# A nanobody against a DUF2441 domain-containing protein

The surface covered by the binder, a nanobody, combined short stretches of helix with arginine-rich loops and exposed hydrophobic side chains. It belonged to a DUF2441 domain-containing protein from Burkholderiaceae. All structures and changes in binding described here were computed, not measured.

Target sequence: MARYFHVDRRARFVAGQAVELSRPDLAAVPDLAQHFNGLFPAGVSAHGMQYLNLDVKAGNGEPATELIWEYVRRAHFPDRPSRFTATCAWRDLDEARAWRSRAGMPNAKIWTLGAAEGFIANMSLLHVGTSTLRASQFAHAYWAGEQGPELDGMPPPCWEVLLCGPITVGDEV

Starting nanobody: QVQLQESGGGLVQPGGSLRLSCAASGSDIRNFEVGWYRQPPGKQREWVATIVGGIFKDYADSVKGRFAISRDNAKNTVYLQMNDLKPEDTAVYYCNADQRFGDSWGQGTQVTVSS

Co-folded model of the target and the binder:
């Protein structure tokens, strides 16, 4: 078991808690429920709950980007953990604090998490506005665990960790 | 940037009801995960309810069956209907609109449940 740092943007964690997958209540929309169960039979993380239910065009297209990444993963990197079922974390407290600041969540608590070794990937690739062909290339680089192409205007890499399997919430830091 | 304005708080007797409103401006409320949080006197802020996409709703165990979150897209407003209010529901209630690169908080509205 390794130790990671998680920014609790939803203010829901307590020490000693197991992190669980969940399912949206889609009883009123059974065709959508069937589709969800086909995609995520074991449920989704809090991240998955947010991004599957947002308008696909919300923000700067972030929900659409998350779907592109997932379908690239399914097609070419099926052994990688899905962003829709994983908990995002950081290996380093300073990186978690930096991300908390960039994300505009200065009051969010940071928790330690205990989990098996996770998948490390460059989160900056999801945030670069670009052509659909280039976005597909970035998704491949992300799932390969690579920094991505060196292009003018690329942000610095941001190495997140995708955690799946048993996750235990440790102490607040 | 989205700006949030809560309203609808007040003084109510135990067993009573209130409806809180979170009116959004500057951006479409559909773009956000919207949550209600509360801060009881002398305690840390705690999560109450969340709505995403108009169909996903979730509640803290302490309020399930008594509180209902909803959204009116035409009015760009999220509501918290609070029924069967108890003294432990006394708090400042805040709404939060969350995206990947930022969240916004309203100023809060006081709810006091007292005989």
């Amino acid at each position: 078991m390794a130790r990671y740092f998680h920014v609790d943007r939803r203010a829901r964690f307590v020490a000693g808690q197991a992190v669980e997958l969940s399912r949206p209540d889609l009883a009123a929309v059974p065709d959508l429920a069937q589709h969800f169960n086909g995609l995520f039979p074991a449920g989704v993380s809090a991240h998955g709950m947010q991004y599957l239910n947002l308008d696909v065009k919300a923000g700067n297209g972030e929900p659409a980007t998350e779907l592109i990444w997932e379908y690239v993963r399914r097609a070419h990197f099926p052994d990688r953990p899905s962003r829709f079922t994983a908990t995002c974390a950081w290996r380093d407290l300073d990186e978690a604090r930096a991300w908390r600041s960039r994300a505009g969540m200065p009051n969010a608590k940071i928790w330690t998490l205990g989990a098996a070794e996770g998948f490390i990937a460059n989160m900056s690739l999801l945030h670069v506005g670009t052509s659909t062909l280039r976005a597909s290339q970035f998704a491949h680089a992300y799932w390969a665990g690579e920094q991505g192409p060196e292009l003018d205007g690329m942000p610095p890499p941001c190495w997140e960790v995708l955690l799946c399997g048993p996750i235990t919430v440790g102490d607040e830091v | 940037q989205v700006q949030l304005q809560e309203s609808g708080g007040g003084l109510v007797q135990p067993g009573g009801s209130l409806r809180l409103s979170c009116a959004a401006s500057g951006s479409d409320i559909r773009n956000f995960e919207v949550g209600w949080y509360r801060q009881p006197p002398g305690k840390q802020r705690e999560w109450v309810a969340t709505i995403v996409g108009g169909i996903f709703k979730d509640y803290a165990d302490s309020v399930k069956g008594r509180f209902a979150i909803s959204r009116d897209n035409a009015k760009n407003t999220v509501y918290l209907q609070m029924n069967d209010l108890k003294p432990e529901d006394t708090a400042v209630y805040y709404c939060n609109a969350d995206q990947r690169f930022g969240d916004s908080w309203g100023q809060g509205t006081q709810v006091t449940v007292s005989s």

Numbering runs sequentially along each chain rather than following an antibody scheme. At the outset, the nanobody's Glu33, Asp58 and Asp98 formed salt bridges with target Arg10, Arg12 and Arg9, respectively. Its CDR2 loop lay against the region around target Met49 and Asn53. Each trial mutated the template, the best design up to that point.

## Trial 1: Positions 53 and 102

With leucine in place of Gly53 and serine in place of Gly102, the nanobody was predicted to bind far worse. Gly53 in CDR2 had grazed target Asn53, and Gly102 in CDR3 had made a backbone hydrogen bond with target Ala103. The variant could not be placed reliably, leaving the cause uncertain.

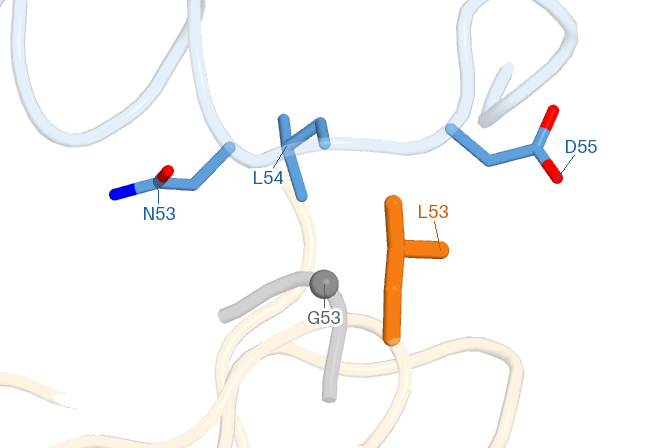
Leucine in place of Gly53 near target Asn53 and Leu54, with the old side chain gray, the new one orange and target residues blue. Only one of the repeated predictions is pictured each time, with dashes for its possible hydrogen bonds; some don't hold up in repeat predictions, and the text doesn't count them.

## Trial 2: Positions 100 and 102

Methionine in place of Arg100 and threonine in place of Gly102 greatly lowered predicted affinity. Arg100 in CDR3 had formed a salt bridge with target Glu66, despite lying near the target's positive Arg83. Methionine cannot supply that charge, although without a dependable modelled complex neither mutation could be singled out.

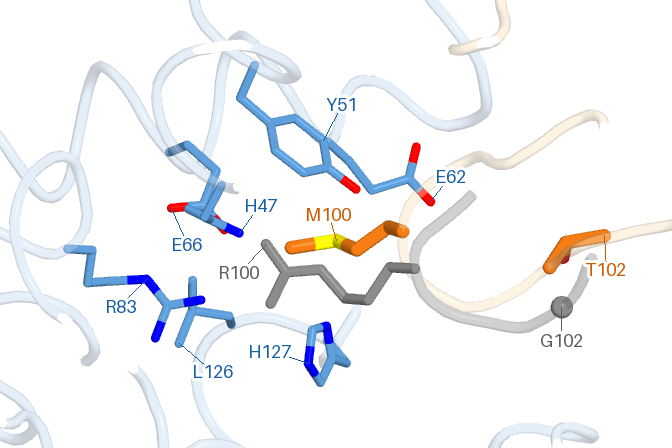
Methionine in place of Arg100 and threonine in place of Gly102, with target Glu62, Glu66 and Arg83.

## Trial 3: Positions 33 and 55

Tyrosine in place of Glu33, together with phenylalanine in place of Ile55, ranked worse. Glu33 in CDR1 had paired with target Arg10, while Ile55 had rested on target Leu26. No trustworthy arrangement emerged, but removing the negative charge beside an arginine was a plausible cost.

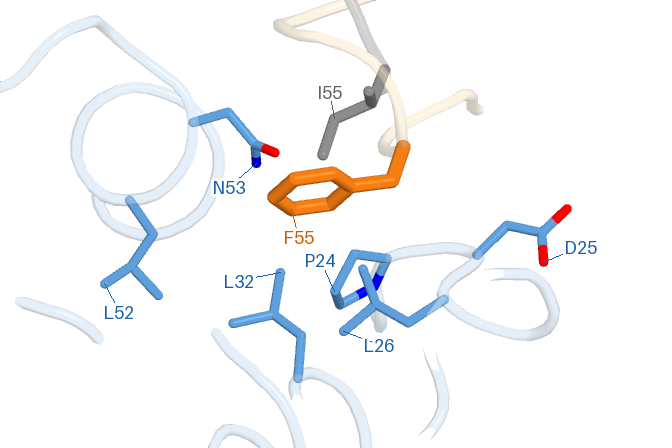
Phenylalanine in place of Ile55, near target Asp25, Leu26 and Leu32.

## Trial 4: Positions 33 and 56

Predicted binding was sharply reduced by glycine in place of Glu33 and alanine in place of Phe56. These mutations removed both the partner of target Arg10 and a CDR2 ring lying against target Pro24, Met49 and Asn53. Either loss could have mattered, and the variant's position on the target remained uncertain.

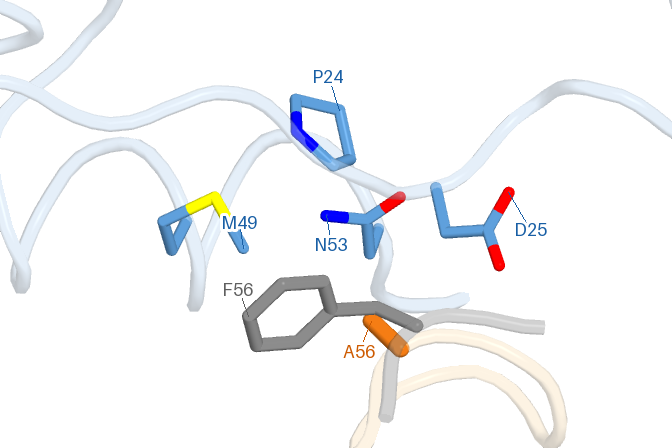
Alanine in place of Phe56, with target Pro24, Met49 and Asn53.

## Trial 5: Positions 31 and 103

Aspartate in place of Asn31 and glutamate in place of Asp103 raised predicted affinity, and the variant became the template. Asn31 had touched target Ala58, whereas Asp31 formed a salt bridge with target Lys57. The longer Glu103 settled against target Met105, which aspartate had only brushed. The nanobody's Phe101 also met target Trp99. Together these gains apparently outweighed the loss of Gly102's bond to target Ala103.

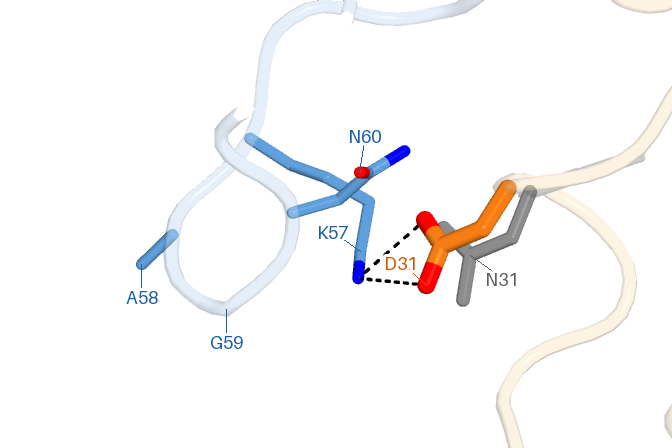
Aspartate in place of Asn31, with target Lys57, Ala58 and Asn60.

## Trial 6: Positions 28 and 30

Glycine in place of Asp28 and tyrosine in place of Arg30 ranked far worse. Both CDR1 residues had adjoined target Lys57, the aspartate attracting it and the arginine carrying a like charge. Relieving that repulsion might have been expected to help, but the variant had no reliable placement from which to explain the result.

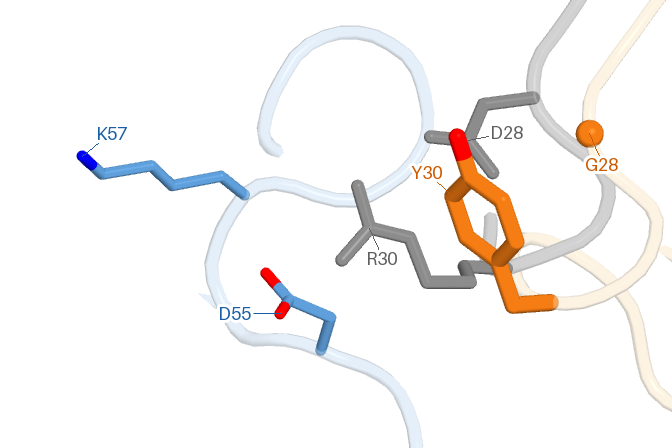
Glycine in place of Asp28 and tyrosine in place of Arg30, beside target Asp55 and Lys57.

## Trial 7: Positions 31 and 98

A variant with asparagine in place of Asp31 and valine in place of Asp98 was predicted to bind worse. Asn31 returned to target Ala58, giving up the salt bridge with Lys57. Val98 in CDR3 kept the backbone hydrogen bond to target Gln50 but only leaned on Arg9, which aspartate had paired with. The lost charge pairs may have outweighed Gly102's restored bond to target Ala103.

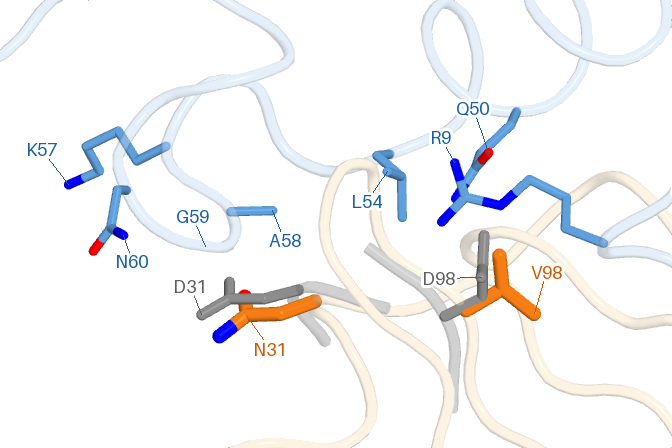
Asparagine in place of Asp31 and valine in place of Asp98, with target Arg9, Gln50 and Lys57.

## Trial 8: Positions 55 and 98

Predicted binding improved with tyrosine in place of Ile55 and isoleucine in place of Asp98, and both passed into the template. Ile55 had lacked a consistent contact in the previous template. Tyr55 lay against target Leu26, Val29 and Leu32, a hydrophobic patch suited to a broad ring, and made a backbone hydrogen bond with Asp25. Ile98 exchanged a salt bridge for packing against target Arg9 and Arg10, whose long side chains offer nonpolar surface. Gly102 also regained its bond to target Ala103. The individual contributions were not separated.

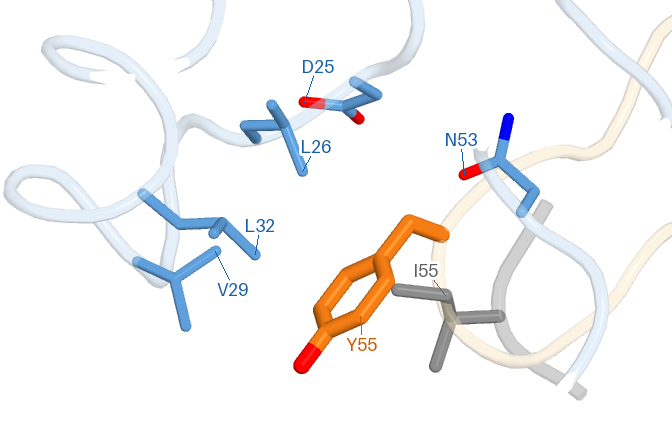
Tyrosine in place of Ile55, with target Asp25, Leu26, Val29 and Leu32.

## Trial 9: Positions 31 and 54

Glutamate in place of Asp31 and tyrosine in place of Gly54 left predicted binding essentially unchanged, so the template was kept. Glu31 traded the salt bridge with target Lys57 for contact with Ala58 and a hydrogen bond to the Gly59 backbone, perhaps an even exchange. Gly54 had skimmed target Asn53, and tyrosine found no lasting partner.

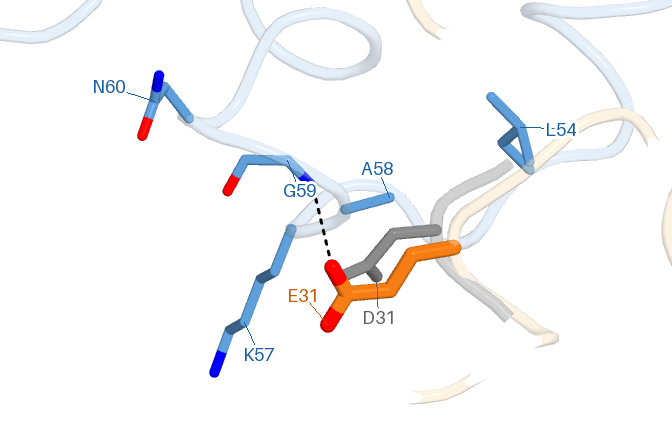
Glutamate in place of Asp31, with target Lys57, Ala58 and Gly59.

## Trial 10: Positions 32 and 101

With aspartate in place of Phe32 and lysine in place of Phe101, predicted affinity was much lower. Lys101 lost the aromatic contact with target Trp99. The nanobody shifted, losing the contacts of Glu33 and Ile98 with target Gln50 and of Arg100 with Tyr51. Phe32 had scarcely reached target Leu54, so any cost of aspartate there may have come from disturbing the nanobody's own loop.

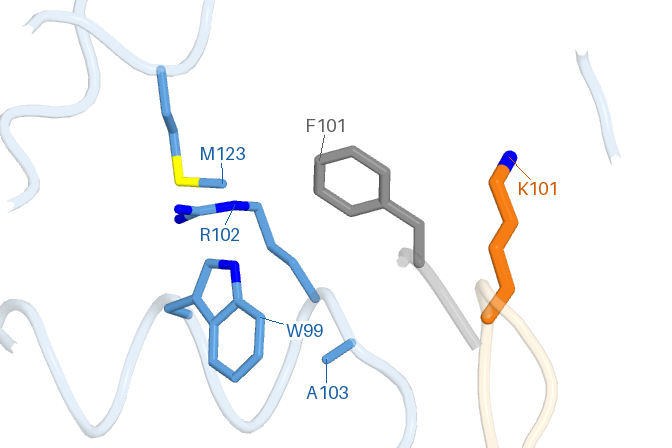
Lysine in place of Phe101, with target Trp99, Arg102 and Ala103.

## Trial 11: Positions 55 and 56

Asparagine in place of Tyr55 and isoleucine in place of Phe56 reduced predicted binding. The small, polar Asn55 lost both the hydrophobic patch and the backbone bond to target Asp25. Ile56 touched target Pro24 and Asn53 but no longer Met49. New contacts from the nanobody's Asp31 and Arg100 apparently did not compensate for removing the rings.

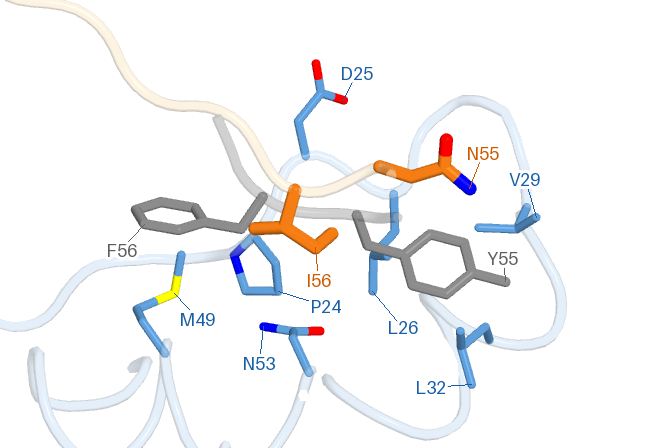
Asparagine in place of Tyr55 and isoleucine in place of Phe56, with target Leu26, Val29, Leu32 and Met49.

## Trial 12: Positions 28 and 102

Arginine in place of Asp28 and arginine in place of Gly102 ranked about level with the template, which was retained. Arg28 gave up a salt bridge with target Lys57, and Arg102 lost glycine's backbone bonds to target Arg9 and Ala103. The nanobody's Arg100 gained a backbone bond to Arg9, but the contacts did not fully explain this tolerance.

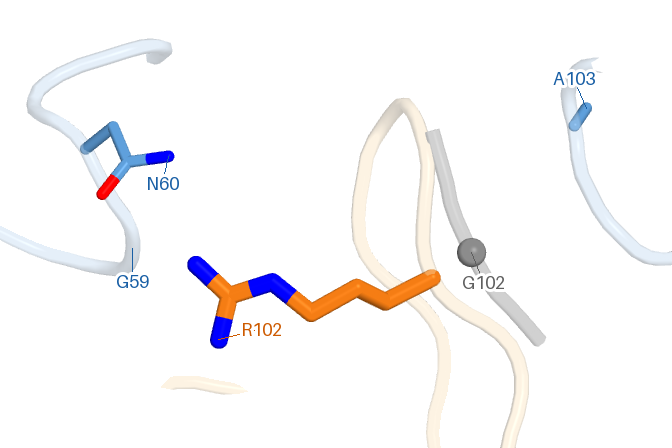
Arginine in place of Gly102, near target Gly59, Asn60 and Ala103.

## Trial 13: Positions 32 and 33

The nanobody was predicted to bind much worse with isoleucine in place of Phe32 and asparagine in place of Glu33. Ile32, like phenylalanine, only grazed target Leu54. Asn33 hydrogen-bonded to target Gln50 but lost Arg10, suggesting that a neutral amide was a poor substitute for the salt bridge.

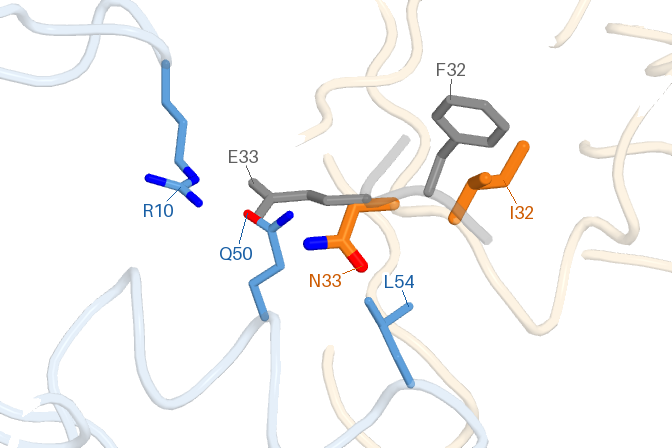
Isoleucine in place of Phe32 and asparagine in place of Glu33, with target Arg10, Gln50 and Leu54.

## Trial 14: Positions 32 and 99

Leucine in place of Phe32 and lysine in place of Gln99 lowered predicted affinity. The contacts offered no explanation: Leu32 still brushed target Leu54, and Lys99 kept the backbone bond to target Arg9. Altered packing within the nanobody, or added positive charge near that arginine, might have contributed.

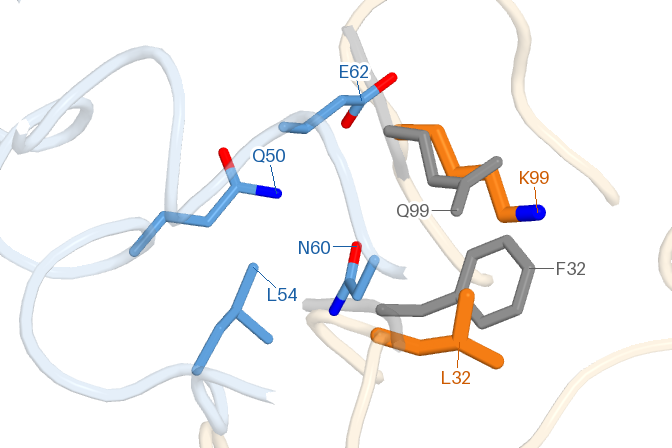
Leucine in place of Phe32 and lysine in place of Gln99, with target Gln50, Leu54 and Glu62.

## Trial 15: Positions 54 and 56

Asparagine in place of Gly54 and tyrosine in place of Phe56 ranked better, giving a new template. Asn54 had no persistent target contact, and Tyr56 stayed against target Met49 while losing Asn53. The hydroxyl may have suited a partly exposed site, but no new interaction accounted for the gain.

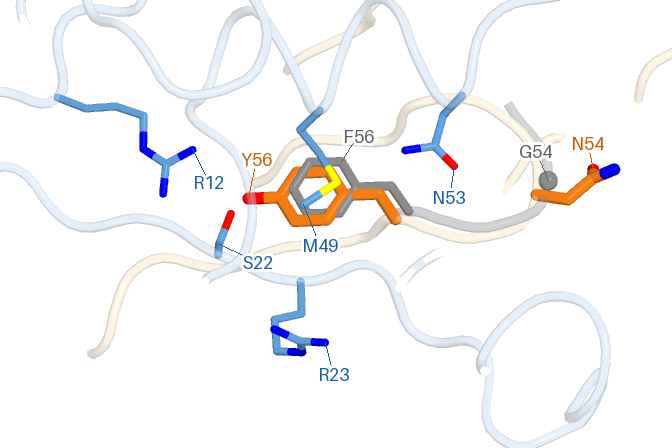
Asparagine in place of Gly54 and tyrosine in place of Phe56, with target Arg23, Met49 and Asn53.

## Trial 16: Positions 33 and 102

Predicted binding was reduced with asparagine in place of Glu33 and leucine in place of Gly102. Asn33 again exchanged the salt bridge with target Arg10 for a hydrogen bond to Gln50. Leu102 lost the backbone bonds to target Arg9 and Ala103, although the nanobody's Glu103 gained a salt bridge with Arg9. Since Arg102 had lost the same bonds without an overall penalty, position 33 was the likelier cause.

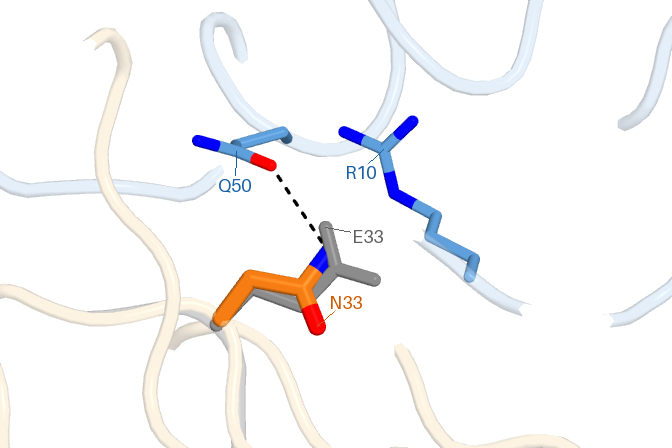
Asparagine in place of Glu33, with target Arg10 and Gln50.

## Trial 17: Positions 56 and 101

Phenylalanine in place of Tyr56, combined with arginine in place of Phe101, was predicted to bind worse. Phe56 preserved the contact with target Met49, while Arg101 left target Trp99 for His127. Losing the aromatic pairing was a plausible cause, though the missing hydroxyl at position 56 could also have counted.

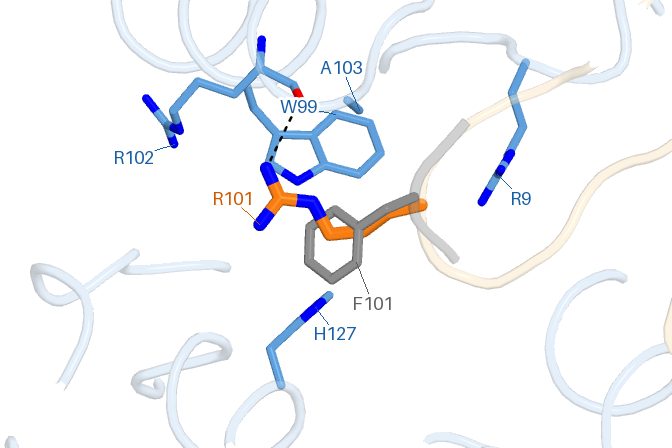
Arginine in place of Phe101, with target Trp99 and His127.

## Trial 18: Positions 32 and 56

Leucine in place of Phe32 and asparagine in place of Tyr56 ranked worse. Leu32 remained marginal to the interface. Asn56 touched target Met49 and Asn53 and hydrogen-bonded to the Met49 backbone, so the decline may have reflected the loss of aromatic bulk at either position.

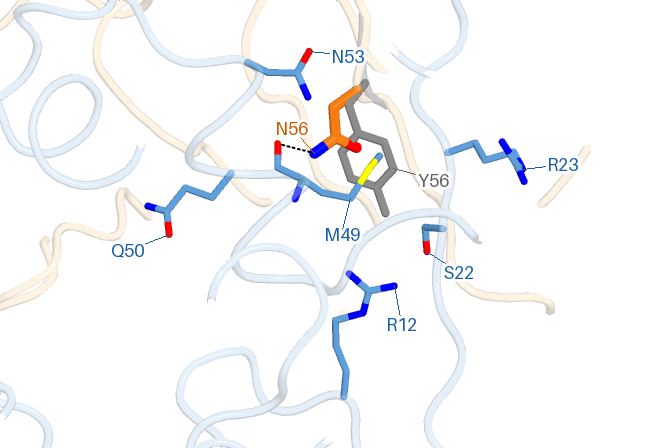
Asparagine in place of Tyr56, with target Met49, Gln50 and Asn53.

## What the predictions favored

The best design was the template from trial 15, which carried Asp31, Asn54, Tyr55, Tyr56, Ile98 and Glu103. It ranked far better than the starting nanobody, and its interface was modelled with confidence.

Final nanobody: QVQLQESGGGLVQPGGSLRLSCAASGSDIRDFEVGWYRQPPGKQREWVATIVGNYYKDYADSVKGRFAISRDNAKNTVYLQMNDLKPEDTAVYYCNAIQRFGESWGQGTQVTVSS

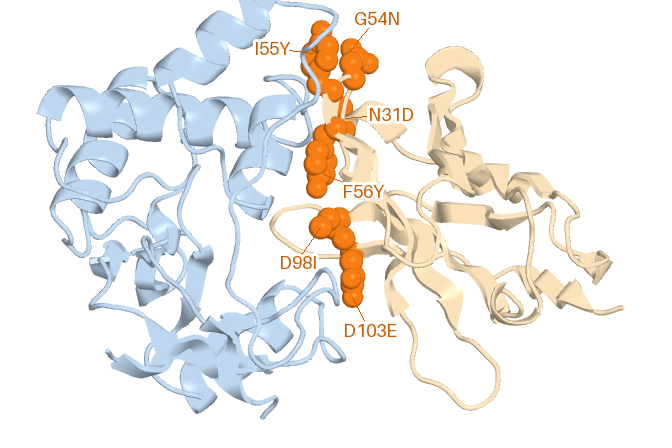
The final complex, with the target pale blue, the nanobody pale orange and the side chains that differ from the start as orange spheres.

The predictions favored a binder that met the target's arginines with both charge and packing: acidic Glu33 at Arg10, Asp58 at Arg12, and hydrophobic Ile98 against Arg9 and Arg10. Binder Arg100 supplied a positive partner for target Glu66. The framework's Tyr37, Trp47 and Gln44 engaged target Arg10, Arg12 and Lys109 throughout the starting and final models, but were never varied.

Aromatic side chains were favored at binder position 55 against target Leu26, Val29 and Leu32, at 56 against Met49, and at 101 against Trp99. Acidic residues suited binder positions 31 and 103, although in the final model they simply rested on target Ala58 and Met105.

Because mutations came in pairs, the cautions remained inferences. The predictions argued against neutralizing the binder's Glu33, shrinking its rings at 55 and 56, putting a positive charge at 101, or replacing Phe32, which hardly met the target yet was never changed without a lower ranking.